Student: The target is the DUF1330 domain-containing protein from Tritonibacter litoralis: MPVTVMAVTSVNEENPEALSTYLYLTTPLIHQAGGRVVRSYTVKHSLEGGDQAQTVTLIEYPSQDVVDRLFNSSEYAAIRPIREQAFCNYQVSIVE

The starting binder is a nanobody: QVQLVESGGGLVQAGGSLRLSCAASGRTFSNDIFAWFRQAPGKEREFVAAVGRSGITLYADSVKGRFTISRDNAKNTVFLQMNSLKPEDTAVYYCAAFHIIPRGGQSYLEIYWGQGTQVTVSS

Predicted structure:
Amino acid sequence: MPVTVMAVTSVNEENPEALSTYLYLTTPLIHQAGGRVVRSYTVKHSLEGGDQAQTVTLIEYPSQDVVDRLFNSSEYAAIRPIREQAFCNYQVSIVE
Amino acid sequence: QVQLVESGGGLVQAGGSLRLSCAASGRTFSNDIFAWFRQAPGKEREFVAAVGRSGITLYADSVKGRFTISRDNAKNTVFLQMNSLKPEDTAVYYCAAFHIIPRGGQSYLEIYWGQGTQVTVSS
């Protein structure tokens, strides 16, 4: 059963090198797992809760099994510290 | 075939300096991202620094301003200059090469690791 993963991110503008490095390394991992970006939104402004620059990205994968393998892989573990420097805020969830 | 070999580790007093080297062989590494990771006993491996193919660098907050990563593409060698060393820097330091392989219109990531070099900082 295909699954959709939602990433909610706010870029750390003080470290653009981390963002570019993260995207470069994670893109092949997403593709190897069969992921594809279905939709991406940038928050124009918040109706409540204060304005924060955020992007919402929806990525579809062929199964939950491939998502679990991706996020538990040694490759992703090696990239995770770079991700933590690329974003001020990062949440990733399976959604329905 | 691919081999990464770290050197330059050792024992140093707090406040001292060491320079680590990582020699890469077995193919061309000009498009790789090189990184240093470290692992202290009983702790998880943590990121230290990375250098991209264009020379852009990235550092963990704990080492910013004290450590400098660099690379020599002609020699397939990456370096870590470690200054103002603290006991908390004591760890086995690992070199890594992040390689992206194009394959049929897609790409995938392979990560190669060295065997590590011990750095011990005494107080």

Tutor: All structures and binding effects here are model predictions, so experiments might show something different.

Student: Numbering sequentially along each chain, the first mutant combines I33V and S107E. In the binder, CDR1's Ile33 rests against target Tyr24 and Leu25, while CDR3's Ser107 grazes Pro28 and Gln32. Characterise the predicted outcome.

Tutor: Improved binding, making this the baseline. Val33 and Glu107 keep those contacts, and the backbone of binder Asn31 gains a hydrogen bond to Tyr24. That bond may help, but neither mutation can be credited alone.

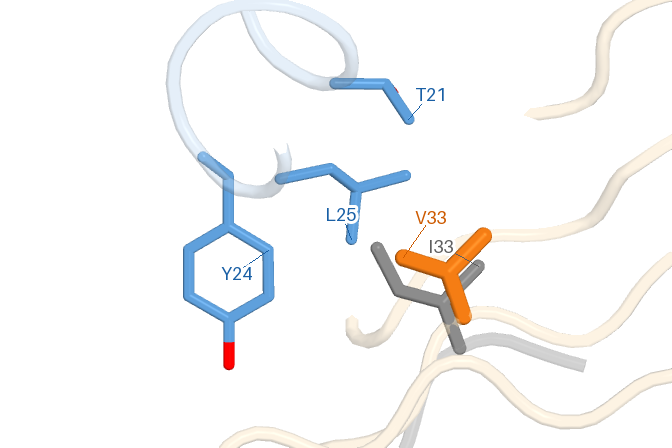
I33V beside target Thr21, Tyr24 and Leu25, with the old side chain gray, the new one orange and target residues blue. Only one of the repeated predictions is pictured each time, with dashes for its possible hydrogen bonds; the text goes by what most predictions agree on, which may be fewer bonds.

Student: Binder Arg53, in CDR2, lies against target Tyr24, and Leu109, in CDR3, against Pro28 and Leu29. Is predicted binding improved by R53T with L109F?

Tutor: It appears not; it worsens greatly, and no reliable pose emerges. Threonine may be too short to reach Tyr24, or phenylalanine too bulky for the leucine's place.

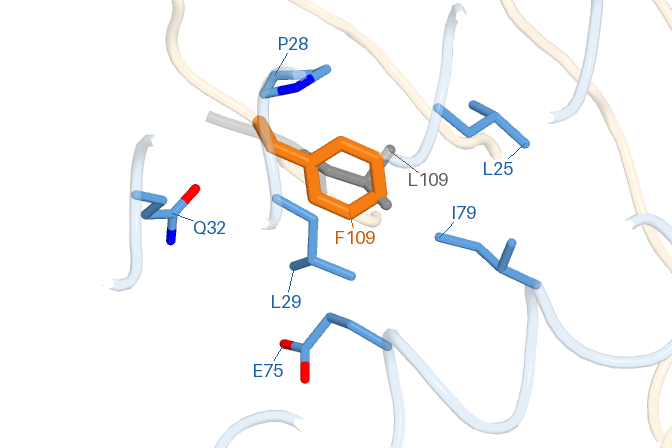
L109F among target Leu25, Pro28, Leu29 and Ile79.

Student: In CDR3, Ile100 touches target Tyr24 and Pro28, and Ile111 touches Glu75. Is the I100T, I111S mutant predicted to be better, worse or the same?

Tutor: Far worse, with no trustworthy placement. Both mutations replace hydrophobic side chains with smaller, polar ones, probably weakening the loop's packing.

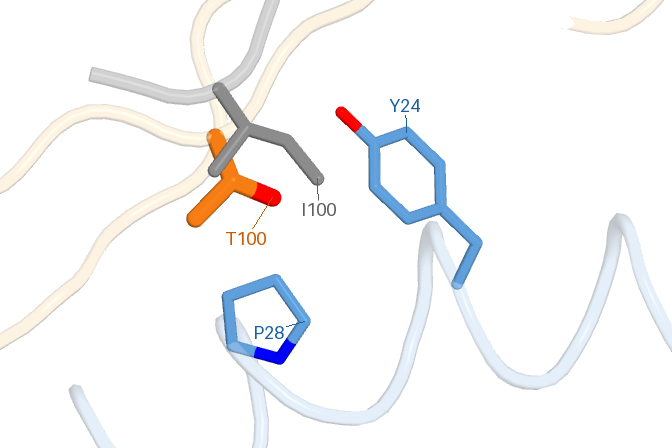
I100T beside target Tyr24 and Pro28.

Student: CDR3's Tyr108 leans on target Gln32, and Ile111 still meets Glu75. What's the expected binding outcome of Y108T with I111R?

Tutor: A large reduction, leaving the pose uncertain. Arginine could in principle pair with Glu75, but any such benefit seems outweighed by its bulk or the loss of the tyrosine ring.

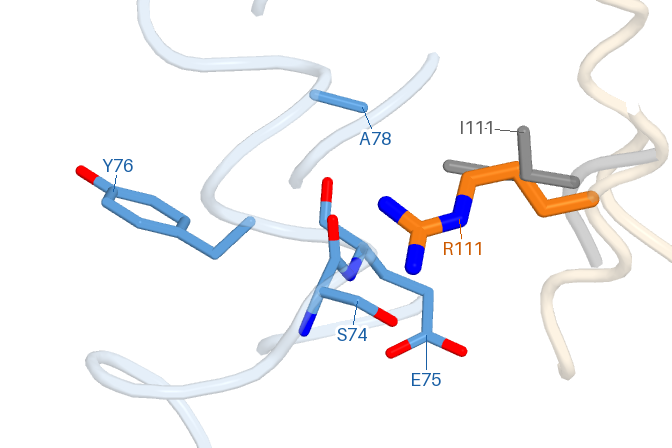
I111R laid onto the earlier design's pose, near target Glu75 and Ala78.

Student: Next come R53S and E107K, where Arg53 contacts target Tyr24 and Glu107 skims Pro28 and Gln32. Claim: mutant and baseline bind about equally. True or false?

Tutor: False; predicted binding is much worse. Ser53 makes no lasting contact, Lys107 stays peripheral, and binder Leu58 loses target Thr21. Shortening residue 53 may be costly, though the charge reversal could also be responsible.

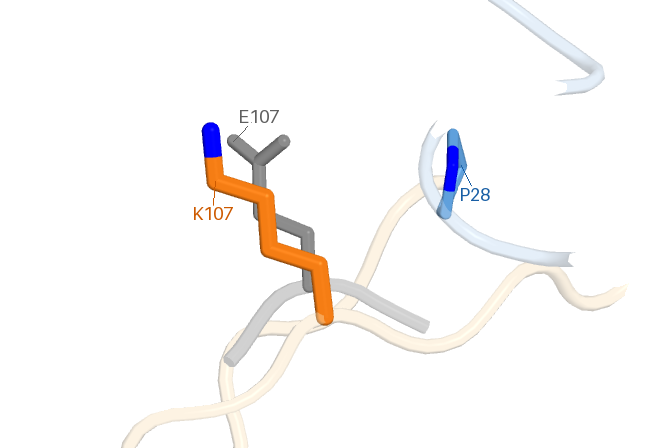
E107K near target Pro28.

Student: CDR2's Gly52 has no consistent target contact, and Ile111 sits against Glu75. Characterise the predicted outcome of G52Y with I111V.

Tutor: Improved binding, and both mutations carry forward. Tyr52 hydrogen-bonds to target Thr21 and nestles against it and Tyr24, plausibly filling empty space. Val111 touches Ala78 as well as Glu75. Framework Phe37 moves from target Ala78 to Pro81 and Ile82. These gains apparently outweigh losing the Asn31 bond and Val33's contact with Leu25, and bringing binder Glu44 near the like-charged target Glu84.

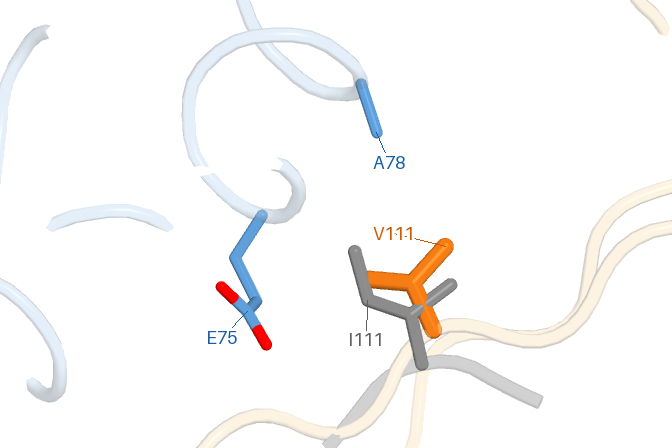
I111V beside target Glu75 and Ala78.

Student: CDR1's Phe29 makes no regular target contact, whereas CDR2's Leu58 covers Glu17, Ala18 and Thr21. Is this binder improved by F29S with L58N?

Tutor: It appears not; predicted binding falls sharply. Ser29 remains uninvolved, and Asn58 retains only Ala18. Binder Val33 and Ile56 pick up Thr21 and Glu17, respectively, but Tyr52 loses its hydrogen bond and Phe37 loses Ile82. I suspect the polar replacement at 58, although Phe29 could matter for loop shape.

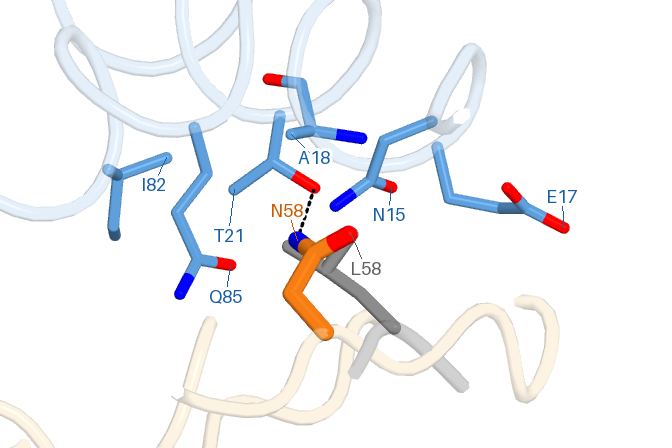
L58N with target Glu17, Ala18, Thr21 and Ile82.

Student: Take L58V with I100V, where Leu58 covers that same patch and Ile100 meets target Tyr24 and Pro28. Is the prediction better, worse or the same?

Tutor: Much worse. Val100 keeps its partners, but Val58 abandons the patch for target Pro81. Being hydrophobic may not be enough at 58 without leucine's reach, though trimming Ile100 could contribute.

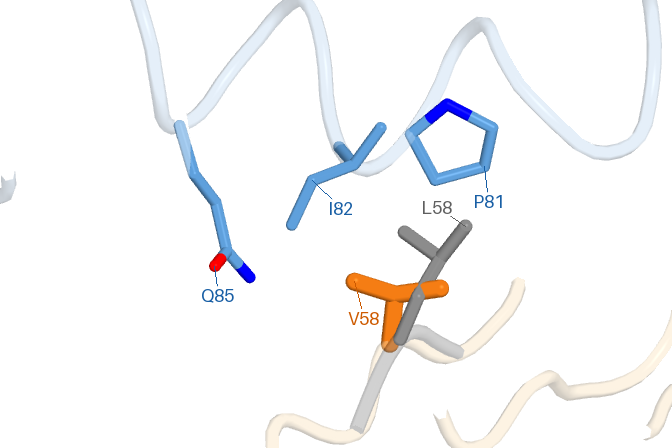
L58V near target Pro81, Ile82 and Gln85, with the old binder laid onto the new pose.

Student: What's the predicted binding outcome of L58N alone, replacing the leucine over target Glu17, Ala18 and Thr21?

Tutor: A large reduction. The pose shifts, with Asn58 hydrogen-bonding to target Asn15 and touching Gln85. Binder Tyr52 reaches Glu17 and Ala18, Val33 trades Tyr24 for Thr21, and Phe37 loses Ile82. This mutation is therefore damaging by itself, probably because a new hydrogen bond cannot replace leucine's nonpolar fit.

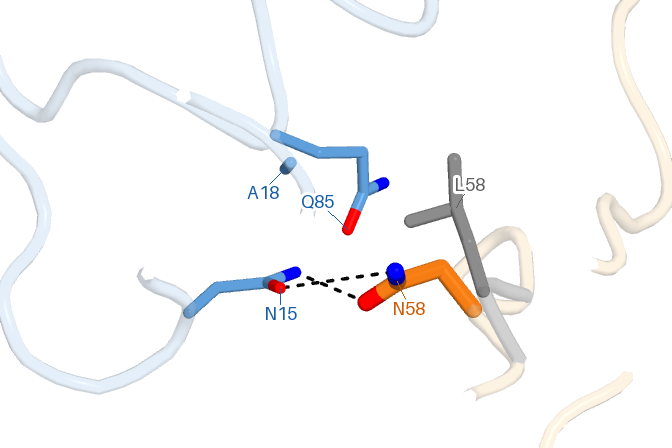
L58N near target Asn15, Ala18 and Gln85, with the old binder laid onto the new pose.

Student: Y108S removes the ring that rests on target Gln32. Claim: mutant and baseline bind about equally. True or false?

Tutor: False; the mutant is predicted to bind worse. Ser108 only brushes Pro28 and Gln32. It keeps a hydroxyl group but probably lacks the reach and broad surface that tyrosine offers the glutamine.

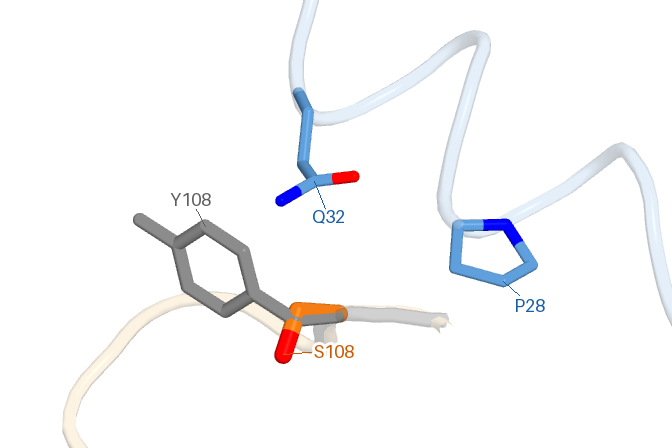
Y108S beside target Pro28 and Gln32.

Student: CDR3's Phe98 bridges target Leu25 and Ala78, and Tyr108 contacts Gln32. Characterise the predicted outcome of F98L with Y108R.

Tutor: Severely impaired binding, without a dependable pose. Two aromatic rings disappear together. Leucine may underfill the space between the target's helices, but changing Tyr108 could also explain the loss.

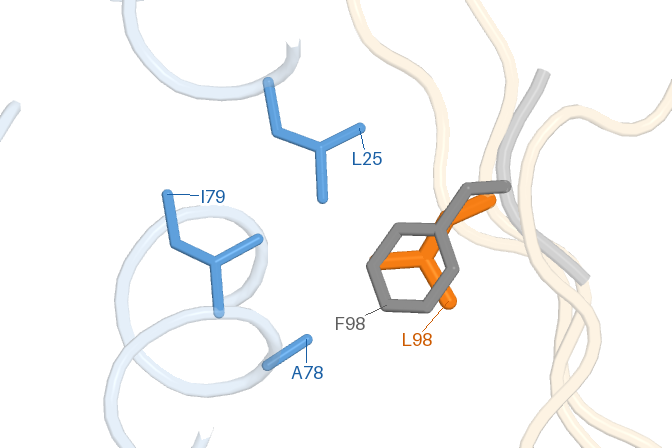
F98L among target Leu25, Ala78 and Ile79.

Student: Ile100 lies against target Tyr24 and Pro28, while Glu107 just reaches Pro28 and Gln32. Is predicted binding improved by I100G with E107L?

Tutor: It appears not; it worsens greatly, and the binder has no convincing placement. Glycine removes the packing side chain and loosens the loop, which a leucine at the edge seems unlikely to offset.

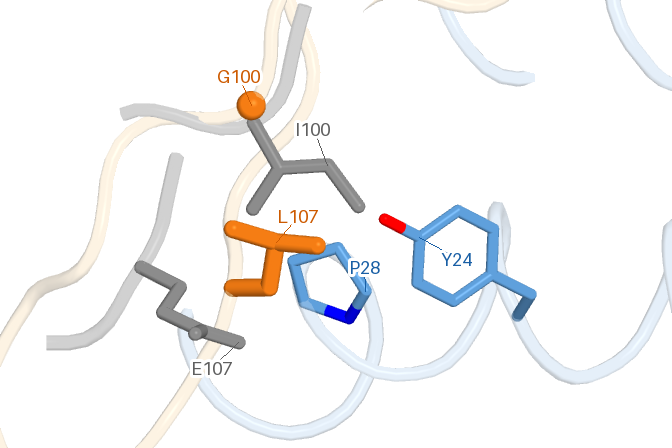
E107L and I100G laid onto the earlier design's pose, near target Tyr24 and Pro28.

Student: Tyr52 hydrogen-bonds to target Thr21 and touches both it and Tyr24. Is Y52H predicted to be better, worse or the same?

Tutor: Better, so it becomes the baseline. His52 keeps the bond and packing with Thr21 but lets go of Tyr24. Binder Glu44 also no longer sits close to target Glu84. The smaller ring may fit more comfortably, and reduced repulsion may help, although that charge pair also separates in poorer mutants.

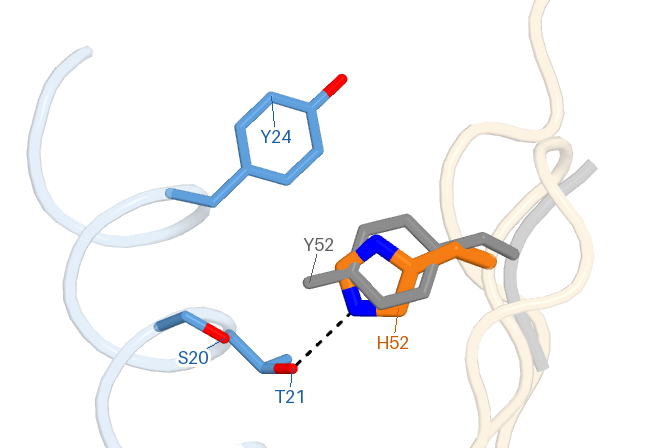
Y52H beside target Ser20, Thr21 and Tyr24.

Student: Leu58 still covers target Glu17, Ala18 and Thr21, and Phe98 spans Leu25 and Ala78. What's the expected binding outcome of L58N with F98N?

Tutor: A steep reduction, with no credible pose. L58N already hurts alone, so this says little about position 98, though a polar amide probably suits those nonpolar neighbours poorly.

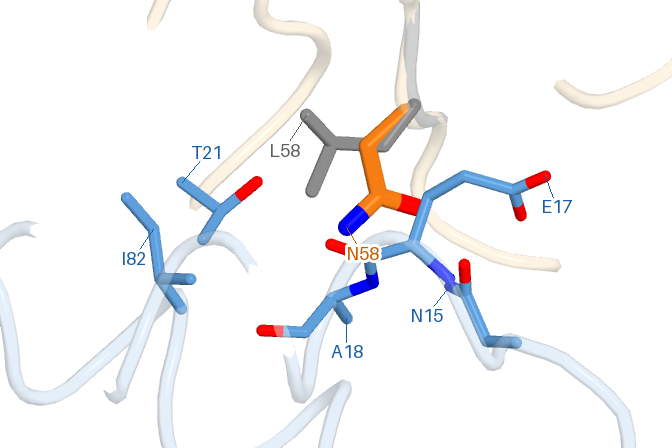
L58N laid onto the earlier design's pose, near target Glu17, Ala18 and Thr21.

Student: In CDR2, Ile56 grazes target Glu17, and Tyr59 hydrogen-bonds through its backbone to Asn15. Claim: the I56V, Y59R mutant and the baseline bind about equally. True or false?

Tutor: True, about equally in the predictions, so the baseline stays. Val56 still grazes Glu17, and Arg59 keeps the bond. A marginal contact and a backbone interaction plausibly depend little on side-chain identity.

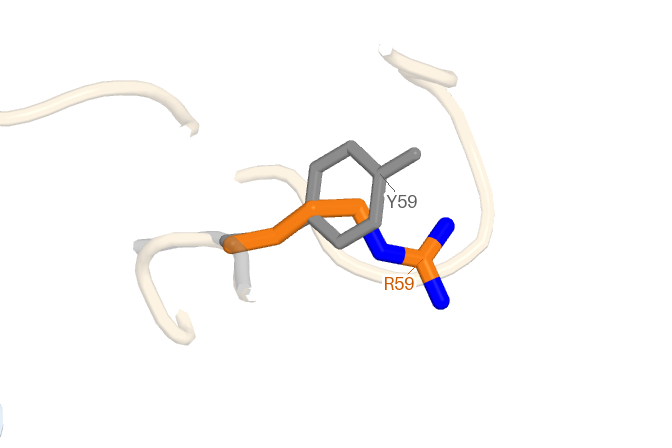
Y59R, with no target residue close enough to be drawn.

Student: Tyr108 rests on target Gln32, and Leu109 now sits among Leu25, Leu29 and Ile79. Characterise the predicted outcome of Y108R with L109A.

Tutor: Greatly impaired binding. Arg108 scarcely reaches Gln32. Ala109 keeps only Leu29 from that cluster, though its backbone hydrogen-bonds to Gln32, and binder Asp61 loses its backbone bond to target Gln85. Emptying the hydrophobic cluster probably compounds the loss of the ring.

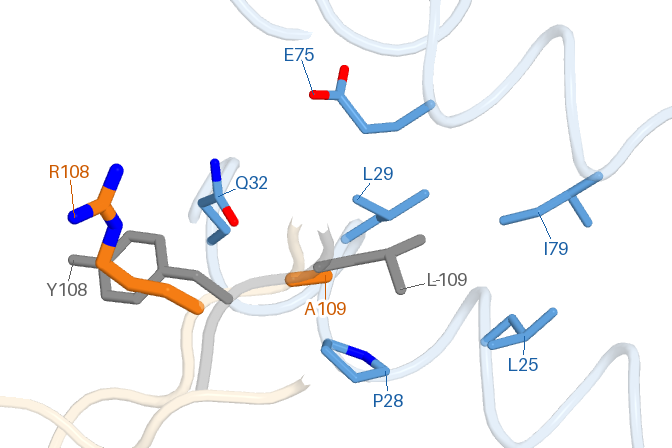
L109A and Y108R near target Leu25, Leu29, Gln32 and Ile79.

Student: Which design comes out best overall?

Tutor: The one carrying I33V, G52H, S107E and I111V, predicted to bind far better than the start, with a confidently modelled interface: QVQLVESGGGLVQAGGSLRLSCAASGRTFSNDVFAWFRQAPGKEREFVAAVHRSGITLYADSVKGRFTISRDNAKNTVFLQMNSLKPEDTAVYYCAAFHIIPRGGQEYLEVYWGQGTQVTVSS

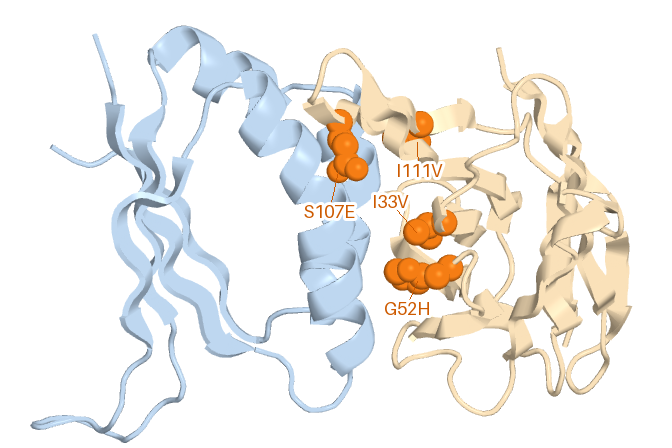
The final complex, with the target pale blue, the binder pale orange and side chains that differ from the start as orange spheres.

Student: So what does this target want from a binder?

Tutor: The predictions favor close, mostly hydrophobic packing across its helices. The clearest evidence, from single mutations, supports leucine at 58 over target Glu17, Ala18 and Thr21, tyrosine at 108 against Gln32, and histidine at 52 bonding to Thr21.

Paired mutations suggest, less directly, keeping Phe98 against target Leu25 and Ala78, Ile100 against Tyr24 and Pro28, and Leu109 among Leu25, Leu29 and Ile79, as well as Arg53. Valine suffices at 33 and 111. Framework Phe37 and Phe47 cover target Pro81 and Ile82, and Trp113 meets Ala78, though these are untested. So are the hydrogen bonds from binder Asp32, Asp61 and Lys64 to target Tyr24, Gln85 and Glu14, respectively.

Positions 56 and 59 appear tolerant. The predictions argue against shrinking the larger hydrophobic anchors or making them polar, even when a new hydrogen bond results.